Mutating a nanobody against a plant pseudouridine synthase domain protein

The target is a pseudouridine synthase RsuA/RluA-like domain-containing protein from Mesangiospermae.

Target sequence: MLQRKEFSEERKISKFYRALVTGILDDDEVVVTQPIGLVHYPGVAEGLYAACSSGKPAMSKVCVLERLAHQNHTLVQVEIHSGRPHQIRIHLAYIGHPLVDLEQAMLHQHILRQHR

Starting nanobody sequence: QVQLVESGGGSVQAGGSLRLSCAASGNISSIKAMGWFRQGPGKEREGVASILLRFGSTYYTDSVKGRFTISQDNAKNTIYLQMNSLKPEDTAMYFCAGLTSNYVSLLKPSGYDYWGRGTQVTVSS

Predicted starting complex, target first:
Amino acid sequence: MLQRKEFSEERKISKFYRALVTGILDDDEVVVTQPIGLVHYPGVAEGLYAACSSGKPAMSKVCVLERLAHQNHTLVQVEIHSGRPHQIRIHLAYIGHPLVDLEQAMLHQHILRQHR
Amino acid sequence: QVQLVESGGGSVQAGGSLRLSCAASGNISSIKAMGWFRQGPGKEREGVASILLRFGSTYYTDSVKGRFTISQDNAKNTIYLQMNSLKPEDTAMYFCAGLTSNYVSLLKPSGYDYWGRGTQVTVSS
């Protein structure tokens, strides 16, 4: 059977973040739907949040703001709704464009919330 | 091992309506998104509308916004494209497509894994 709709737009709380990622994204807009969950590793008493097929649903819309070819970086806007722990980091890494600097991504997150 | 079968195409006068159907069969539980694409004479295949099945989110190319609606009927493993206010420039072969990735370009054909054979839509002035 085809997958059913399981999530409603009744809670339309959008959060927008800017992030600097490694590499140049080819597409101007992509949607990432990789679930995120707690994954346990040998030697780690507590699990780590990661991409996990049995995890909770997560959706991020990634839009290119500027391609910085000289630096081999891309500036993106990421739209999420009720996000999972570390969702932006996990989803950007999942598509092969990890964050360049987590501290700069956090700064951009605060700036975008102020300017929304 | 996925089959997508389009139906509902035909000829209609400008301003008219058509509803396309795409029935999915086979190993379809892994399909994450489905979409409609079209190709006119001498043109490249372009995205028309897509739906993320589990989320219900829909996406449309600008030229069809407000006129076309993509929808899903889970009981029949079918998606639809309701096409209203049809114009001659909507004339094309319309294809149903599906993808299994958790990563999708909104309306780009290169992101889709499975394709139907298409159904012709002809809009006369």

All structures and binding effects described here are computed, and none has been tested experimentally.

Round 1 makes N102L in CDR3, and predicted binding is far weaker. The binder's Asn102 pairs its backbone with target Thr33, hydrogen-bonds to Gln34 and rests against Tyr94. With leucine, no reliable binding mode emerges. The two side chains are similar in size, so the polar amide is probably what matters.

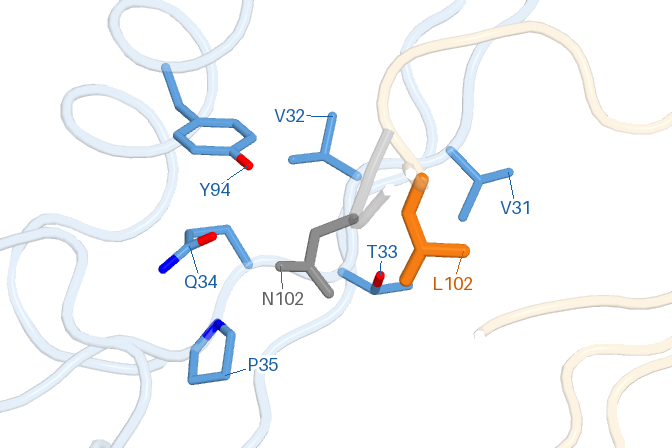
N102L overlaid on the earlier pose near target Thr33, Gln34 and Tyr94, with the old side chain gray, the new one orange and target residues blue. These views use one predicted model apiece and draw its polar contacts as dashes; the description keeps to bonds found in a majority of the models.

Round 2 tries K108E, also in CDR3, and predicted affinity is much lower. The binder's Lys108 forms a salt bridge with target Asp27, while the mutant cannot be placed with confidence. Glutamate would set one negative charge beside another, likely turning attraction into repulsion.

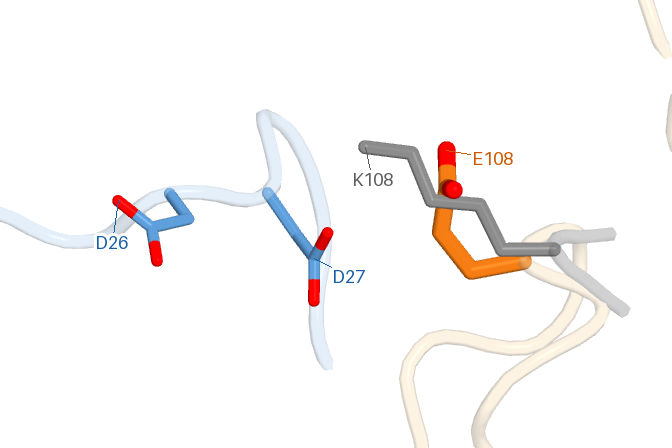
K108E beside target Asp26 and Asp27.

With F55R in CDR2, round 3 sees the modelled interface deteriorate sharply. The binder's Phe55 lies against target Phe7, Thr33, Pro57, Ala58 and Met59. Arginine yields no dependable complex, presumably because a flexible, charged side chain suits this largely nonpolar patch poorly.

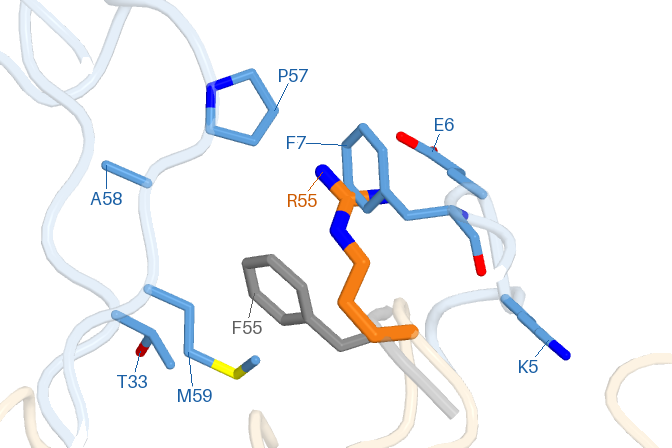
F55R overlaid on the earlier pose, with target Phe7, Thr33, Pro57, Ala58 and Met59.

Round 4 introduces S29D in CDR1 and leaves predicted binding essentially unchanged. Both residues hydrogen-bond to target Gln3 through their backbone, which may explain why the side chain matters little. The starting design remains the incumbent.

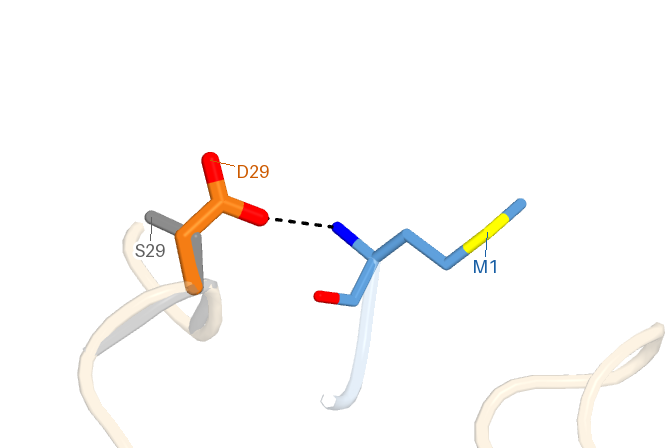
S29D near target Met1.

Round 5 makes L106P in CDR3, and predicted affinity is much higher. Proline touches target Val31, as leucine does. Nearby, binder Asn102 gains a backbone hydrogen bond with target Gln34 while losing its packing against Thr33, and binder Tyr103 reaches target Val32. Proline's restricted backbone may hold the loop in a shape that fits this strand. L106P is carried forward.

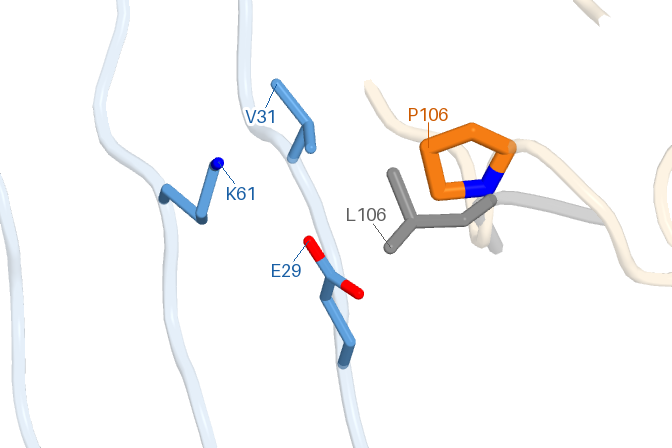
L106P with target Glu29, Val31 and Lys61.

In round 6, V104I in CDR3 makes predicted binding stronger. Isoleucine keeps the backbone pairing with target Val31 and adds packing against Val31 and Thr33, so its extra carbon plausibly fills space along the strand. Binder Tyr103 gains a hydrogen bond to target Asp27, Asn102 rearranges its contacts with target Thr33 and Gln34, and binder Tyr59 loses its packing against Val31. This variant becomes the incumbent.

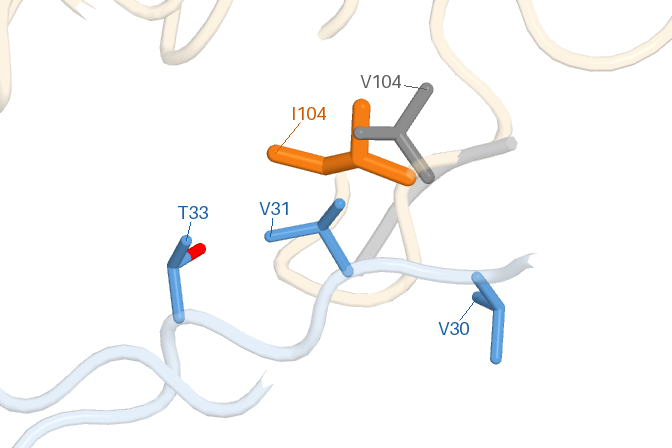
V104I with target Val30, Val31 and Thr33.

Round 7 combines K32Y/L52W/R54Y across CDR1 and CDR2, and the modelled interface deteriorates greatly. In the incumbent, Lys32 only grazes target Gln3, Leu52 contacts target Val31, and Arg54 touches target Pro57 and holds Glu6 through backbone pairing and a salt bridge. The mutant has no trustworthy placement. Crowding by aromatic rings or loss of the salt bridge could be responsible, but no single mutation can be blamed.

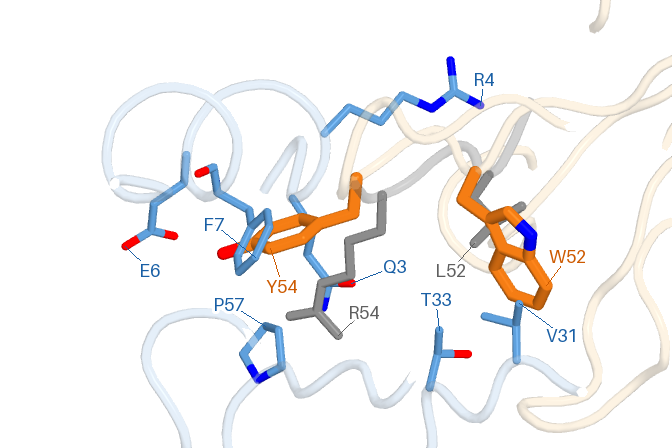
R54Y and L52W with target Glu6, Val31, Thr33 and Pro57.

Round 8 tests F55L, and predicted binding is far weaker. The binder's phenyl ring covers target Thr33, Pro57, Ala58 and Met59, whereas leucine gives no convincing complex. Together with the arginine result, this suggests that the patch needs a broad, flat ring and that hydrophobicity alone is insufficient.

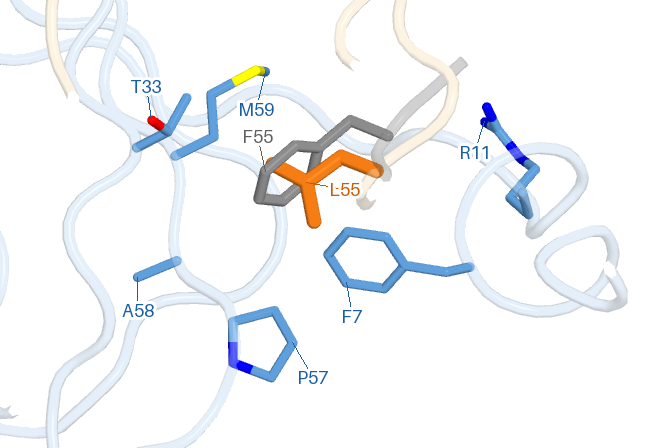
F55L with target Thr33, Pro57, Ala58 and Met59.

Y103F, in round 9, leaves predicted affinity much lower. This CDR3 ring still contacts target Val30 and Ile95 and adds Val32 and Tyr94, but it loses its hydrogen bond and packing with Asp27. Neighbouring Asn102 also changes its hold on target Thr33. The added nonpolar contact apparently cannot make up for the missing hydroxyl.

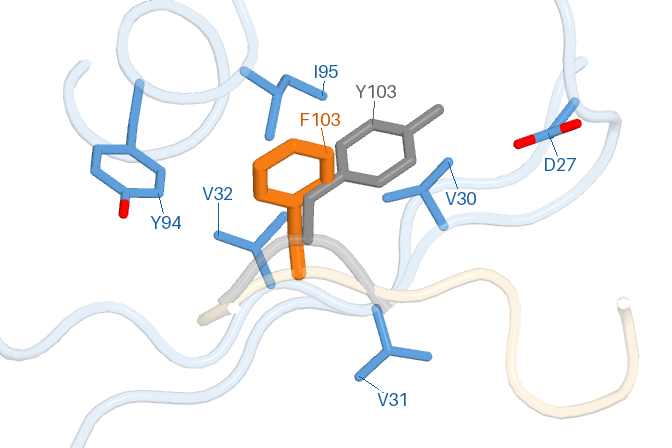
Y103F with target Asp27, Val30, Val32, Tyr94 and Ile95.

Round 10 brings L53R/S57D/S105V to CDR2 and CDR3, and the modelled interface improves. Binder Val105 rests against target Asp27 in place of serine's hydrogen bond, and binder Asp57 meets target Met59, which serine only brushes. Arg53 has no lasting contact, giving up leucine's packing with target Leu2 and Gln3 and its backbone bond to Lys5. The nanobody shifts, and its Ala24 and Ile28 also leave the target's N-terminus. These contacts do not clearly explain the gain or assign it to one mutation. All three enter the incumbent.

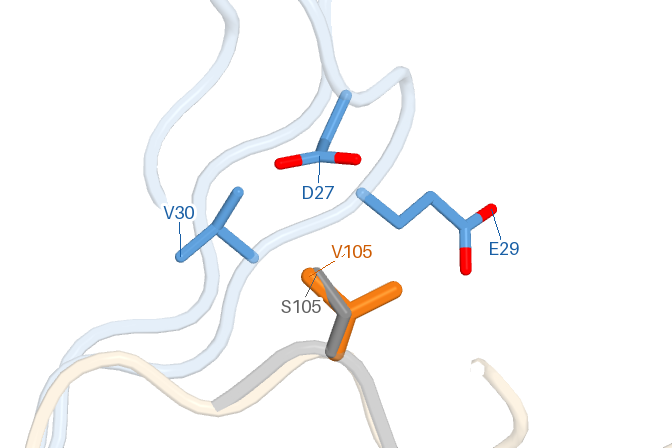
S105V with target Asp27, Glu29 and Val30.

Round 11 makes Y59F in CDR2, and predicted binding is weaker. The binder's tyrosine hardly reaches target Val31 and Lys61, while phenylalanine settles against Val31. Other CDR2 residues gain contact too, but binder Tyr103 loses its hydrogen bond to target Asp27, and Ile104 leaves target Thr33. Closer CDR2 packing may come at the expense of CDR3, and Tyr59 stays.

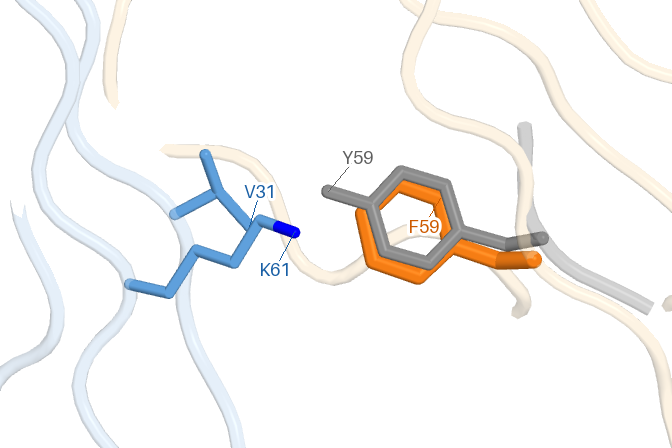
Y59F with target Val31 and Lys61.

The reversion D57S in round 12 has little effect on predicted affinity. Contact with target Met59 becomes marginal again, at no evident cost. The gain in round 10 therefore probably comes from L53R, S105V or both. The incumbent keeps Asp57.

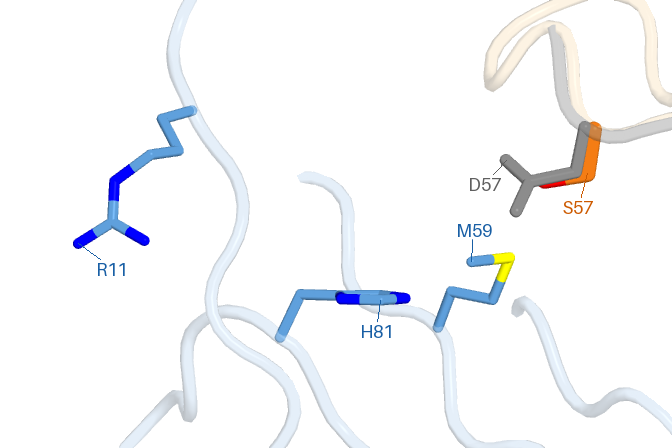
D57S with target Arg11, Met59 and His81.

Round 13 applies D57T/N102I/V105S, and predicted binding is much weaker. In the incumbent, Asp57 touches target Met59, Val105 touches target Asp27, and Asn102 hydrogen-bonds to target Thr33 and Gln34. The mutant's position is too uncertain to read contacts from. Losing Asn102 is a likely cause given round 1, although N102I is not tested alone.

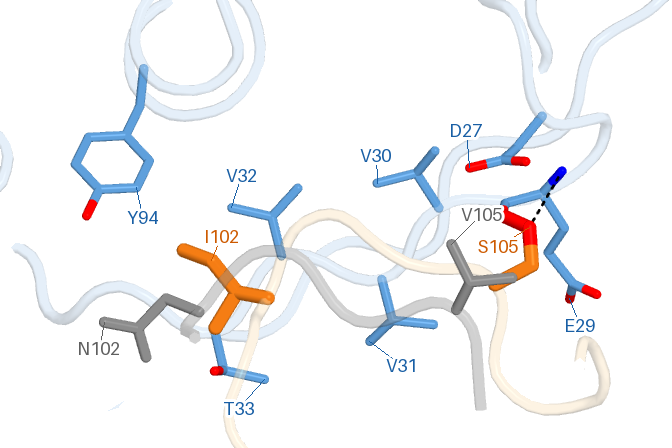
N102I and V105S with target Asp27, Val31, Thr33 and Tyr94.

Under F55S/D57N/I104Y in round 14, the modelled interface deteriorates severely. The nanobody moves, and its Tyr104 pairs with the backbone of target Tyr49 and Ala51 instead of Val31. Binder Ser55 merely skims target His40 and Pro42, Asn57 has no stable partner, and Asn102 loses hydrogen bonds to target Thr33 and Gln34. Removing the ring at 55 and enlarging residue 104 could each disrupt the original fit, but their effects cannot be separated.

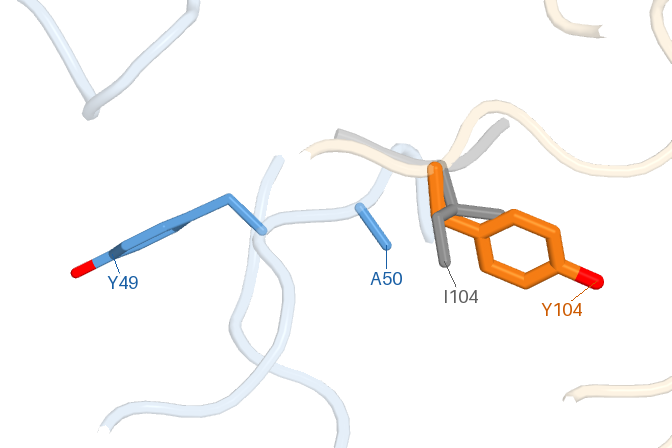
I104Y with the old binder overlaid on the new pose, beside target Tyr49 and Ala50.

Round 15 tries D57E, and predicted affinity stays about level. Glutamate exchanges contact with target Met59 for salt bridges to Lys12 and Lys61. The cost of desolvating and ordering these flexible side chains may offset their attraction. The incumbent stands.

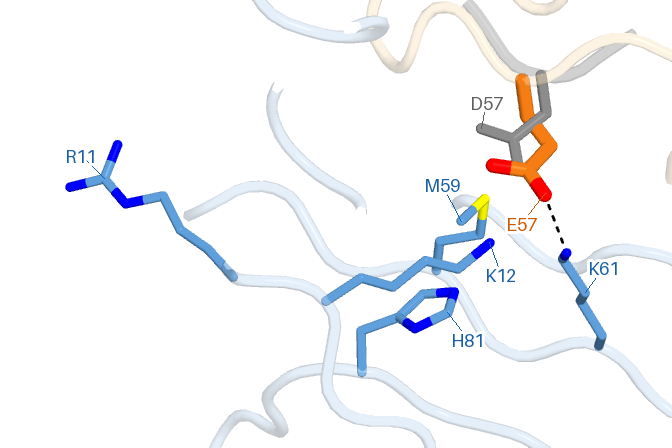
D57E with target Lys12, Met59 and Lys61.

The best design carries L53R/S57D/V104I/S105V/L106P, and its predicted binding is far stronger than that of the starting nanobody, with a confidently modelled interface.

Final sequence: QVQLVESGGGSVQAGGSLRLSCAASGNISSIKAMGWFRQGPGKEREGVASILRRFGDTYYTDSVKGRFTISQDNAKNTIYLQMNSLKPEDTAMYFCAGLTSNYIVPLKPSGYDYWGRGTQVTVSS

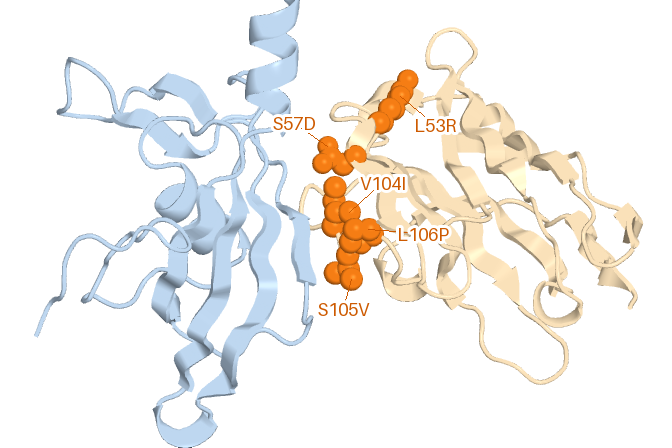
The final complex, with the target pale blue, the binder pale orange and side chains that differ from the start as orange spheres.

The predictions favor a binder whose CDR3 runs along the target from Val30 to Gln34, with backbone bonds from position 102 to Thr33 and from 104 to Val31. They prefer asparagine's amide at 102, isoleucine at 104 and proline at 106. Target Asp27 is best met by a tyrosine hydroxyl at 103 and a positive charge at 108. In CDR2, phenylalanine at 55 covers the target patch formed by Thr33, Pro57, Ala58 and Met59. Position 57 accepts serine, aspartate or glutamate, while Arg53 and Val105 are supported only in combination. Contact with the target's first few residues appears dispensable.

The predictions disfavor aliphatic replacements at 102, a negative charge at 108, loss of the ring at 55, removal of the hydroxyl at 59 or 103, and aromatic residues introduced together at 32, 52 and 54. Extra packing or salt bridges do not by themselves raise predicted affinity, so a new contact is best judged by whether the CDR3 hydrogen bonds and Phe55 stay in place.